# Designing a minibinder against an archaeal Trm112 family protein

A phenylalanine sits in the middle of a short hydrophobic strand on the target, a Trm112 family protein from a Nitrososphaerota archaeon. That strand, the neighboring helices and an acidic loop made up the site for a 76-residue minibinder. All structures and binding effects described here were computed, and none was measured in an experiment.

Target sequence: MQEFCLDYLRCINCKATLELQIFERTDEVDEGLFHCLQCKRRYPIISSIPFLIKDLPSYFSIRTELGGHLMLESKNEQLRSFIKESLQKIERCKKILQS

Starting binder: GSLMEIKIGKYTVFLMERGAVIVESEKGDILVFSKNSSEKDVVEEIEVLFYGDKNEKNMKRVIDTTLDFIEYLKNN

This is the structural model for those sequences.
């Protein structure tokens, strides 16, 4: 993601301005997190793609099912933990619905 | 500002003047691509965005429009 995209992007939940945490960069931001300070939502940047997705756990689960490996190739430990926590939320929901 | 926006069913594709391509769903989910985005990434992420949407014709049109806008950014 080019950093100027911050001027276009707002929190998709509350429309507040986003803060950008950069983990990895080249000529653009390769890995990072957007933070909405108003509603506390976080949105990842993975392989230079911002994911402004309301239901990230479901999105990551679908992305994994369709054979994507991008999330497993993340270099930054905080970003990897964010993705893993999102996937764990889906696994917990599946267990609750099955019982 | 956007230079161009094209609505395709439940989705809108934006060409942004400073060099971004934005895809927005009816639910307000957003993907952002640049002139450096690969066709593989565009196709794969739009397929996830369309998950459960049965309109494969519109998905192809969103993908093709996104790739056309990326090509515009590479040439301008």
């Amino acid at each position: 993601m080019q950093e100027f995209c911050l001027d276009y992007l707002r929190c998709i939940n509350c429309k507040a301005t986003l803060e950008l945490q950069i983990f990895e960069r080249t000529d653009e931001v390769d890995e990072g997190l957007f933070h909405c300070l108003q509603c506390k939502r976080r949105y990842p940047i993975i392989s230079s793609i911002p994911f402004l997705i309301k239901d990230l756990p479901s999105y990551f689960s679908i992305r994994t099912e369709l054979g994507g490996h991008l999330m497993l190739e993340s270099k930054n430990e905080q970003l990897r933990s964010f993705i893993k926590e999102s996937l764990q939320k889906i696994e917990r929901c599946k267990k609750i619905l099955q019982s | 500002g956007s230079l161009m926006e094209i609505k395709i069913g439940k989705y809108t594709v934006f060409l942004m003047e400073r060099g971004a391509v934005i895809v927005e769903s009816e639910k307000g989910d957003i993907l952002v691509f640049s002139k450096n985005s690969s066709e593989k990434d565009v196709v794969e992420e739009i397929e996830v965005l369309f998950y459960g949407d049965k309109n494969e014709k519109n998905m192809k049109r969103v993908i093709d429009t996104t790739l056309d806008f990326i090509e515009y950014l590479k040439n301008n």

In the starting model, the binder's fourth strand paired with the target strand, placing Leu31 against that phenylalanine, target Phe51. The binder's first helix lay against target Tyr59, Ile62 and Arg63. Each variant was made from the running best, initially this design, and compared with it. Mutations always refer to the binder.

## 1. Asp41→Phe

Asp41→Phe gave a far poorer predicted binder. Asp41, in the first helix, had rested against target Ile49. A phenyl ring might seem a natural partner for isoleucine, but the variant could not be placed reliably, leaving no new contacts to interpret. The position may need a polar group. The starting design was retained.

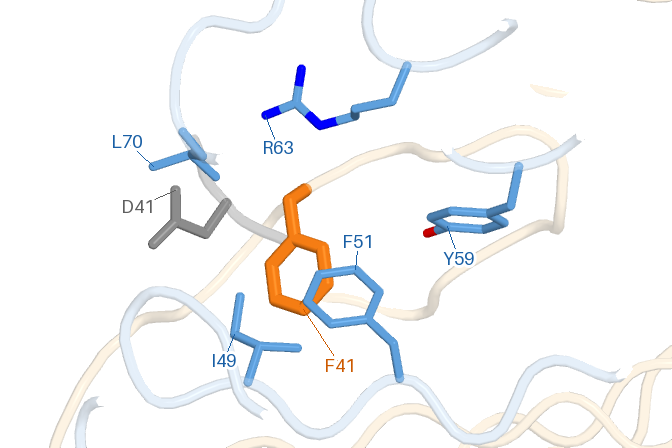
Asp41→Phe is laid onto the earlier pose near target Ile49 and Phe51, with the old side chain gray, the new one orange and target residues blue. These views use one predicted model apiece and draw its polar contacts as dashes; the text goes by what most predictions agree on, which may be fewer bonds.

## 2. Gly19→Tyr, Ile30→Leu and Tyr51→Phe

The calculation strongly disfavored Gly19→Tyr, Ile30→Leu and Tyr51→Phe together. In the third strand, Tyr19 reached target Gln2, Phe4 and Cys5, whereas glycine had only grazed Phe4. Binder Phe51 added target Leu66 to the loop's existing contact with Ile62.

However, Leu30 kept its backbone pairing with target Leu52 while losing Ile12, and binder Arg18 let go of target Asp7 and Tyr8. The new packing may have come at the expense of the old fit. None of these mutations was kept.

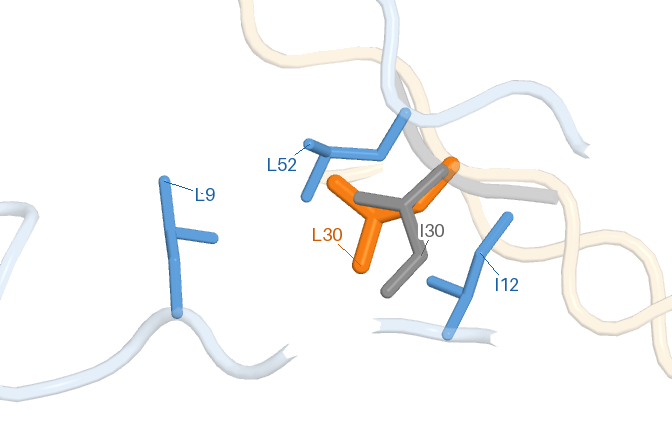
Ile30→Leu is shown beside target Leu9, Ile12 and Leu52.

## 3. Asn36→Lys and Ile70→Leu

With Asn36→Lys and Ile70→Leu, the design became a better predicted binder. Asn36, in a loop, had hydrogen-bonded to target Glu28. The longer, positive lysine lay along Glu28, hydrogen-bonded to Thr26 and formed salt bridges with target Asp27 and Asp30. Binder Ser34 now supplied a hydrogen bond to Glu28.

Position 70, in the second helix, had no lasting target contact with either side chain. Charge complementarity at position 36 is therefore the likelier explanation, although the mutations were not separated. Both entered the running best.

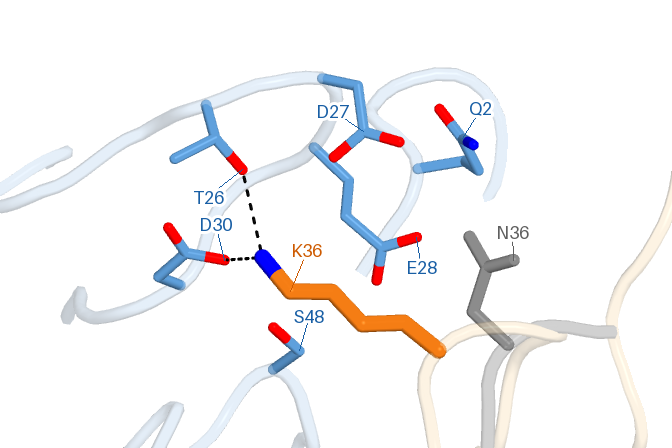
Asn36→Lys is shown with target Thr26, Asp27, Glu28 and Asp30.

## 4. Lys27→Glu, Asp29→Gln and Glu44→Gln

Combining Lys27→Glu, Asp29→Gln and Glu44→Gln produced a much poorer predicted binder. Loop position 27 kept its backbone hydrogen bond to target Lys54. Gln29, in the fourth strand, touched target Ile53 and bonded to the Lys54 backbone, as aspartate had. In the helix, Gln44 replaced packing and a salt bridge with a hydrogen bond to target Arg63.

These modest contact changes do not readily explain so large a decline. The variant was discarded.

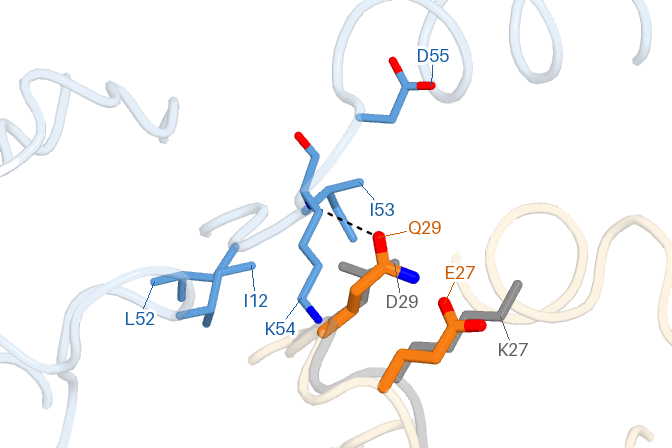
Asp29→Gln and Lys27→Glu are shown near target Ile53, Lys54 and Asp55.

## 5. Met16→Ile, Glu45→Tyr and Val48→Pro

Met16→Ile, Glu45→Tyr and Val48→Pro were jointly favored by the calculation. In the second strand, Ile16 touched target Phe4 as well as Tyr8, which methionine had already reached. In the helix, Tyr45 gave up glutamate's salt bridge to target Arg63 and its side-chain hydrogen bond to Tyr59. It kept the backbone bond to Tyr59 and settled against target Ile49, Phe51 and Met71.

Pro48 met target Tyr59, Ile62 and Arg63, just as valine had, and binder Leu49 gained contact with Tyr59. An aromatic ring plausibly suits this hydrophobic patch better than a carboxylate, but no mutation can be credited alone. All three were carried forward.

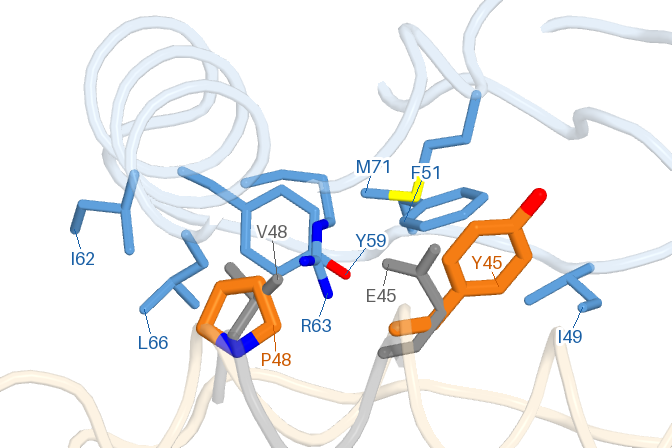
Glu45→Tyr and Val48→Pro are shown among target Ile49, Phe51, Tyr59, Ile62, Arg63 and Met71.

## 6. Glu47→Pro

Glu47→Pro was heavily disfavored by the calculation. Glu47 had formed a salt bridge from the first helix to target Arg63, and the variant had no dependable bound arrangement. Proline removes both the charge and the backbone amide hydrogen, and directly before Pro48 it may have distorted the helix. Glutamate stayed.

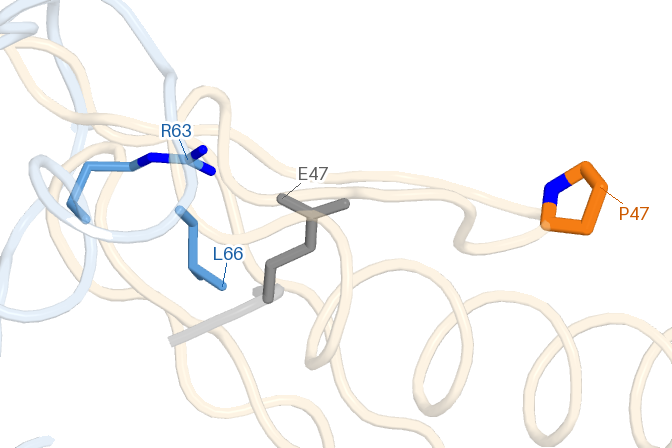
Glu47→Pro is laid onto the earlier pose beside target Arg63 and Leu66.

## 7. Leu31→Trp

Leu31→Trp made a poorer predicted binder. Leucine had touched target Phe51 from the fourth strand. Tryptophan kept that contact, reached Ile53 and Tyr59, and hydrogen-bonded to Tyr59.

Meanwhile, binder Ile30 lost its packing with target Leu52, binder Leu49 lost Tyr59, and binder Asp41 and Glu44 came close to the similarly charged target Glu73. The large ring probably displaced its neighbors, so leucine remained.

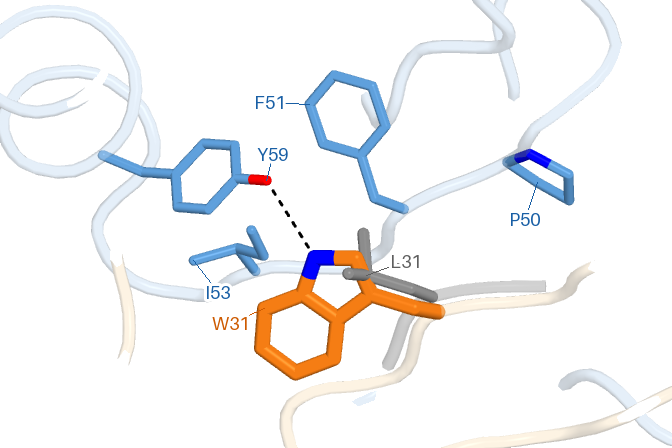
Leu31→Trp is shown against target Phe51, Ile53 and Tyr59.

## 8. Leu31→Thr

The calculation disfavored Leu31→Thr. The shorter, more polar threonine lost target Phe51 and only brushed Pro50. New contacts elsewhere, including binder Leu3 and Ile22 with target Tyr8, evidently did not compensate. Together with the tryptophan result, this suggests that position 31 needs a medium-sized hydrophobic side chain. Leu31 was again retained.

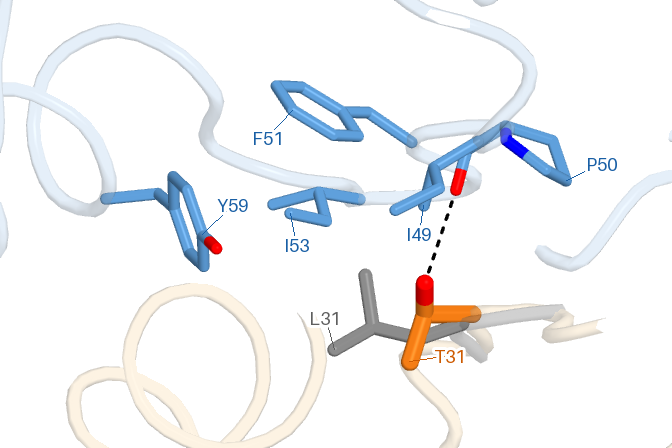
Leu31→Thr is shown near target Pro50 and Phe51.

## 9. Arg18→Lys, Lys36→Asn and Tyr51→Ser

A poorer predicted binder resulted from Arg18→Lys, Lys36→Asn and Tyr51→Ser. Loop position 18 still touched target Phe4. Asn36 hydrogen-bonded to target Asp27 and Glu28, but could not reproduce lysine's salt bridges. Ser51 kept target Ile62 while losing tyrosine's contact with Leu66 and hydrogen bond to Glu65.

Either set of losses could have contributed, and the running best stayed as it was.

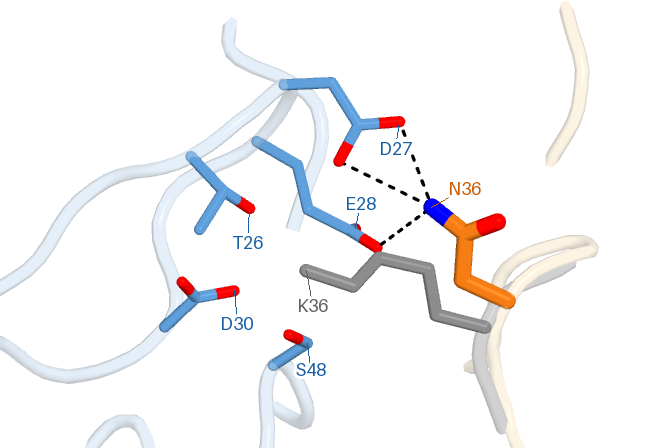
Lys36→Asn is shown with target Thr26, Asp27, Glu28 and Asp30.

## 10. Asp41→His

Asp41→His yielded a better predicted binder. Histidine preserved aspartate's contact with target Ile49 and added a hydrogen bond to target Glu73. Elsewhere, binder Leu3 gained target Tyr8, while Ile30 lost its packing with target Leu52.

An imidazole can lie against a hydrophobic side chain while donating a hydrogen bond, and it removes a negative charge near Glu73. Phenylalanine also removed that charge but had no donor, which may explain the contrast with the first variant. His41 joined the running best.

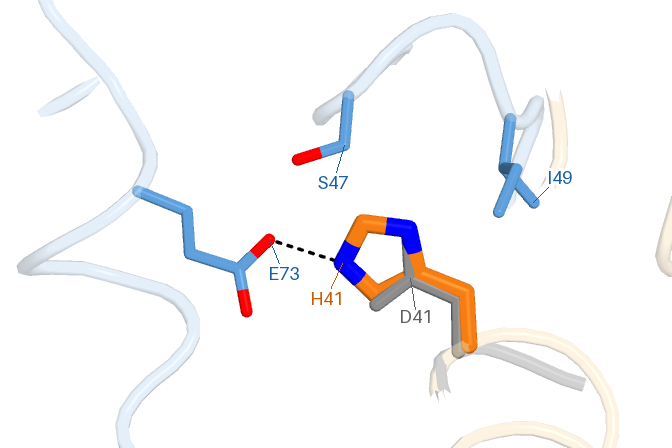
Asp41→His is shown with target Ser47, Ile49 and Glu73.

## 11. Asp29→Val

The calculation came out strongly against Asp29→Val. Asp29 had touched target Ile53 and hydrogen-bonded to the backbone of Lys54, and no trustworthy complex emerged without it. Valine suits strands, but its side chain cannot form that bond. Since the variants tried so far also included a decline with the bond intact, aspartate's length and charge may matter too. Asp29 was kept.

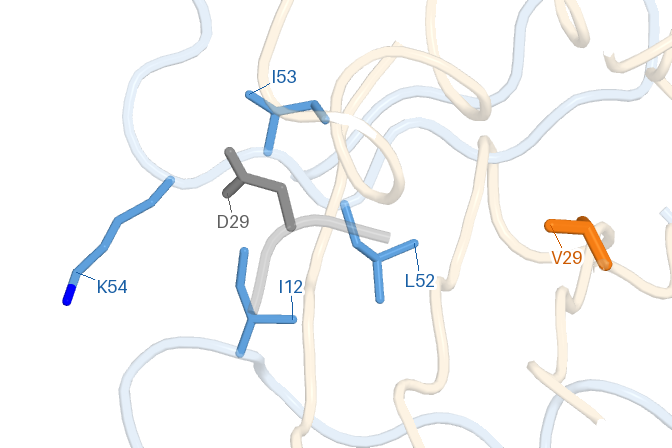
Asp29→Val is laid onto the earlier pose near target Ile53 and Lys54.

## 12. Asp29→Glu, Ile30→Trp and Lys36→Tyr

Asp29→Glu, Ile30→Trp and Lys36→Tyr together gave a markedly poorer predicted binder. Glu29 touched target Ile12 and Ile53 but lost the bond to the Lys54 backbone. Trp30 maintained the strand pairing and spread from target Ile12 onto Leu9 and Leu52. Tyr36 merely leaned on target Glu28, without lysine's polar contacts.

The added hydrophobic contact apparently could not offset these losses, though tryptophan's own effect is unknown. The set was dropped.

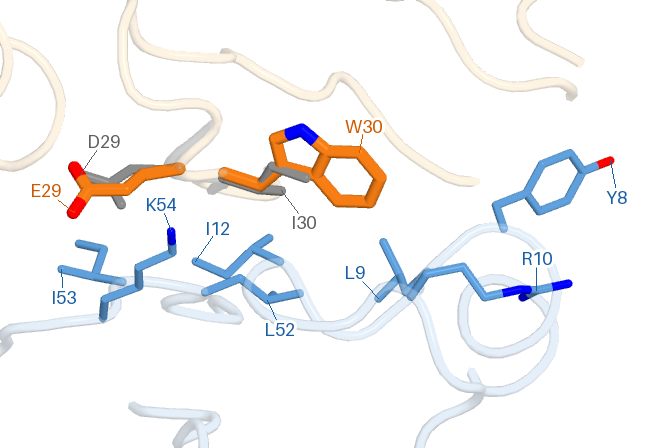
Ile30→Trp and Asp29→Glu are shown with target Leu9, Ile12, Leu52, Ile53 and Lys54.

## 13. Gly28→Trp

Gly28→Trp was sharply disfavored by the calculation. Gly28, at the start of the fourth strand, had only skimmed target Ile12 and Leu52, and the variant could not be positioned with confidence. Sparse contact need not mean spare room: glycine may allow a close approach or a backbone shape that tryptophan cannot. Glycine remained.

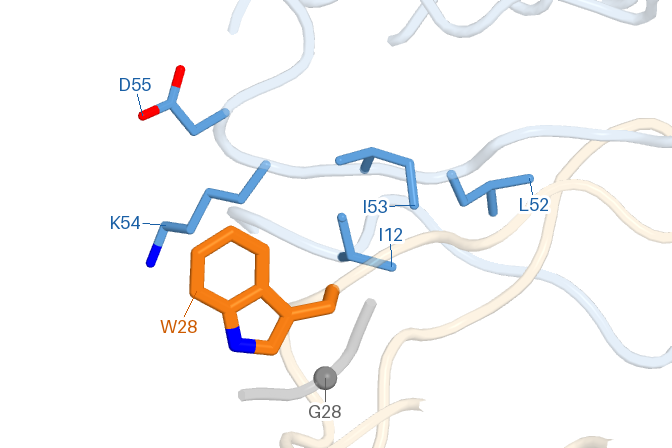
Gly28→Trp is laid onto the earlier pose beside target Ile12 and Leu52.

## 14. Leu3→Ala and Tyr45→Arg

The design carrying Leu3→Ala and Tyr45→Arg was a far poorer predicted binder. In the first strand, alanine lost leucine's contact with target Tyr8. Tyr45 had by now nestled against target Ile49, Phe51 and Leu70, with a backbone hydrogen bond to Tyr59. Arginine exchanged all of this for a salt bridge to target Glu73.

Both mutations stripped away hydrophobic contact, which the ion pair seemingly could not replace. Neither was adopted.

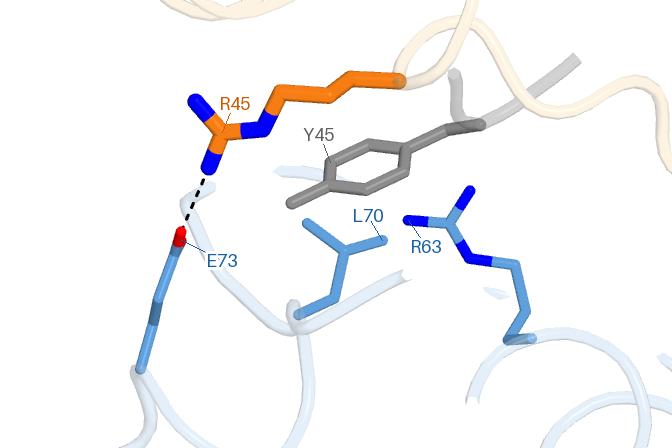
Tyr45→Arg is shown near target Arg63, Leu70 and Glu73, with the old binder laid onto the new pose.

## 15. Glu44→Lys

Glu44→Lys left predicted binding essentially unchanged. In the running best, Glu44 lay against target Arg63 and bonded to it through the backbone, without its original salt bridge. Lysine made the same contacts. Neither interaction requires a particular charge, which probably explains why reversal was tolerated. Glu44 stayed.

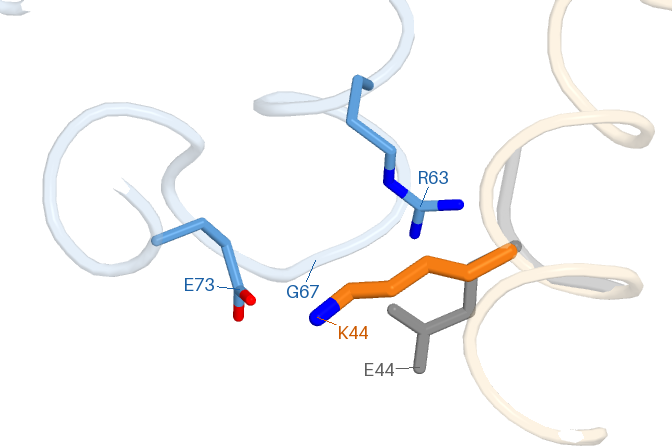
Glu44→Lys is shown near target Arg63, Gly67 and Glu73.

## 16. Lys36→Ile

Lys36→Ile led to a much poorer predicted binder. Isoleucine still touched target Glu28, but the hydrogen bond to Thr26 and the salt bridges to Asp27 and Asp30 disappeared, along with some distant contacts. This single mutation isolated the value of Lys36 and supports the inference that the acidic loop prefers a positive partner. Lysine was retained.

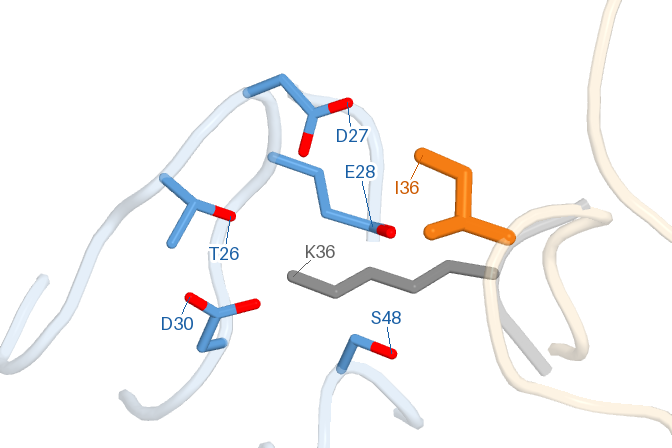
Lys36→Ile is shown with target Thr26, Asp27, Glu28 and Asp30.

## The resulting design

The overall best was variant 10, carrying Met16→Ile, Asn36→Lys, Asp41→His, Glu45→Tyr, Val48→Pro and Ile70→Leu. It was a far better predicted binder than the start, with a confidently modelled interface.

Final binder: GSLMEIKIGKYTVFLIERGAVIVESEKGDILVFSKKSSEKHVVEYIEPLFYGDKNEKNMKRVIDTTLDFLEYLKNN

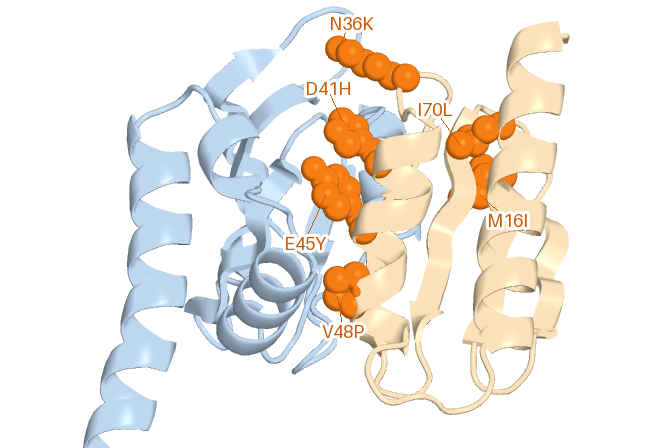
The whole final complex is shown with the target pale blue, the binder pale orange and the side chains that differ from the start as orange spheres.

## What the target wants from a binder

The predictions favor a binder strand paired with target Pro50 and Leu52, here through the backbones of Val32 and Ile30. Along that strand they favor glycine at 28, aspartate at 29 reaching the target Lys54 backbone, and a medium-sized hydrophobic residue at 31 against target Phe51.

Around it, they favor lysine at 36 for the acidic loop and histidine at 41 between target Ile49 and Glu73. Less certainly, because these changes came in groups, they favor an aromatic residue at 45 over target Ile49, Phe51 and Leu70, and hydrophobic residues at 3 and 16 against the Phe4 and Tyr8 patch. Binder Glu47, Pro48, Leu49 and Tyr51 complete the contact with the target helix running from Tyr59 to Glu65, while position 44 accepted either charge.

The calculations argue against tryptophan at 28 or 31, threonine at 31, proline at 47, and purely hydrophobic replacements at 29, 36 or 41. Here, added bulk was a poor trade whenever it cost a well-placed polar contact.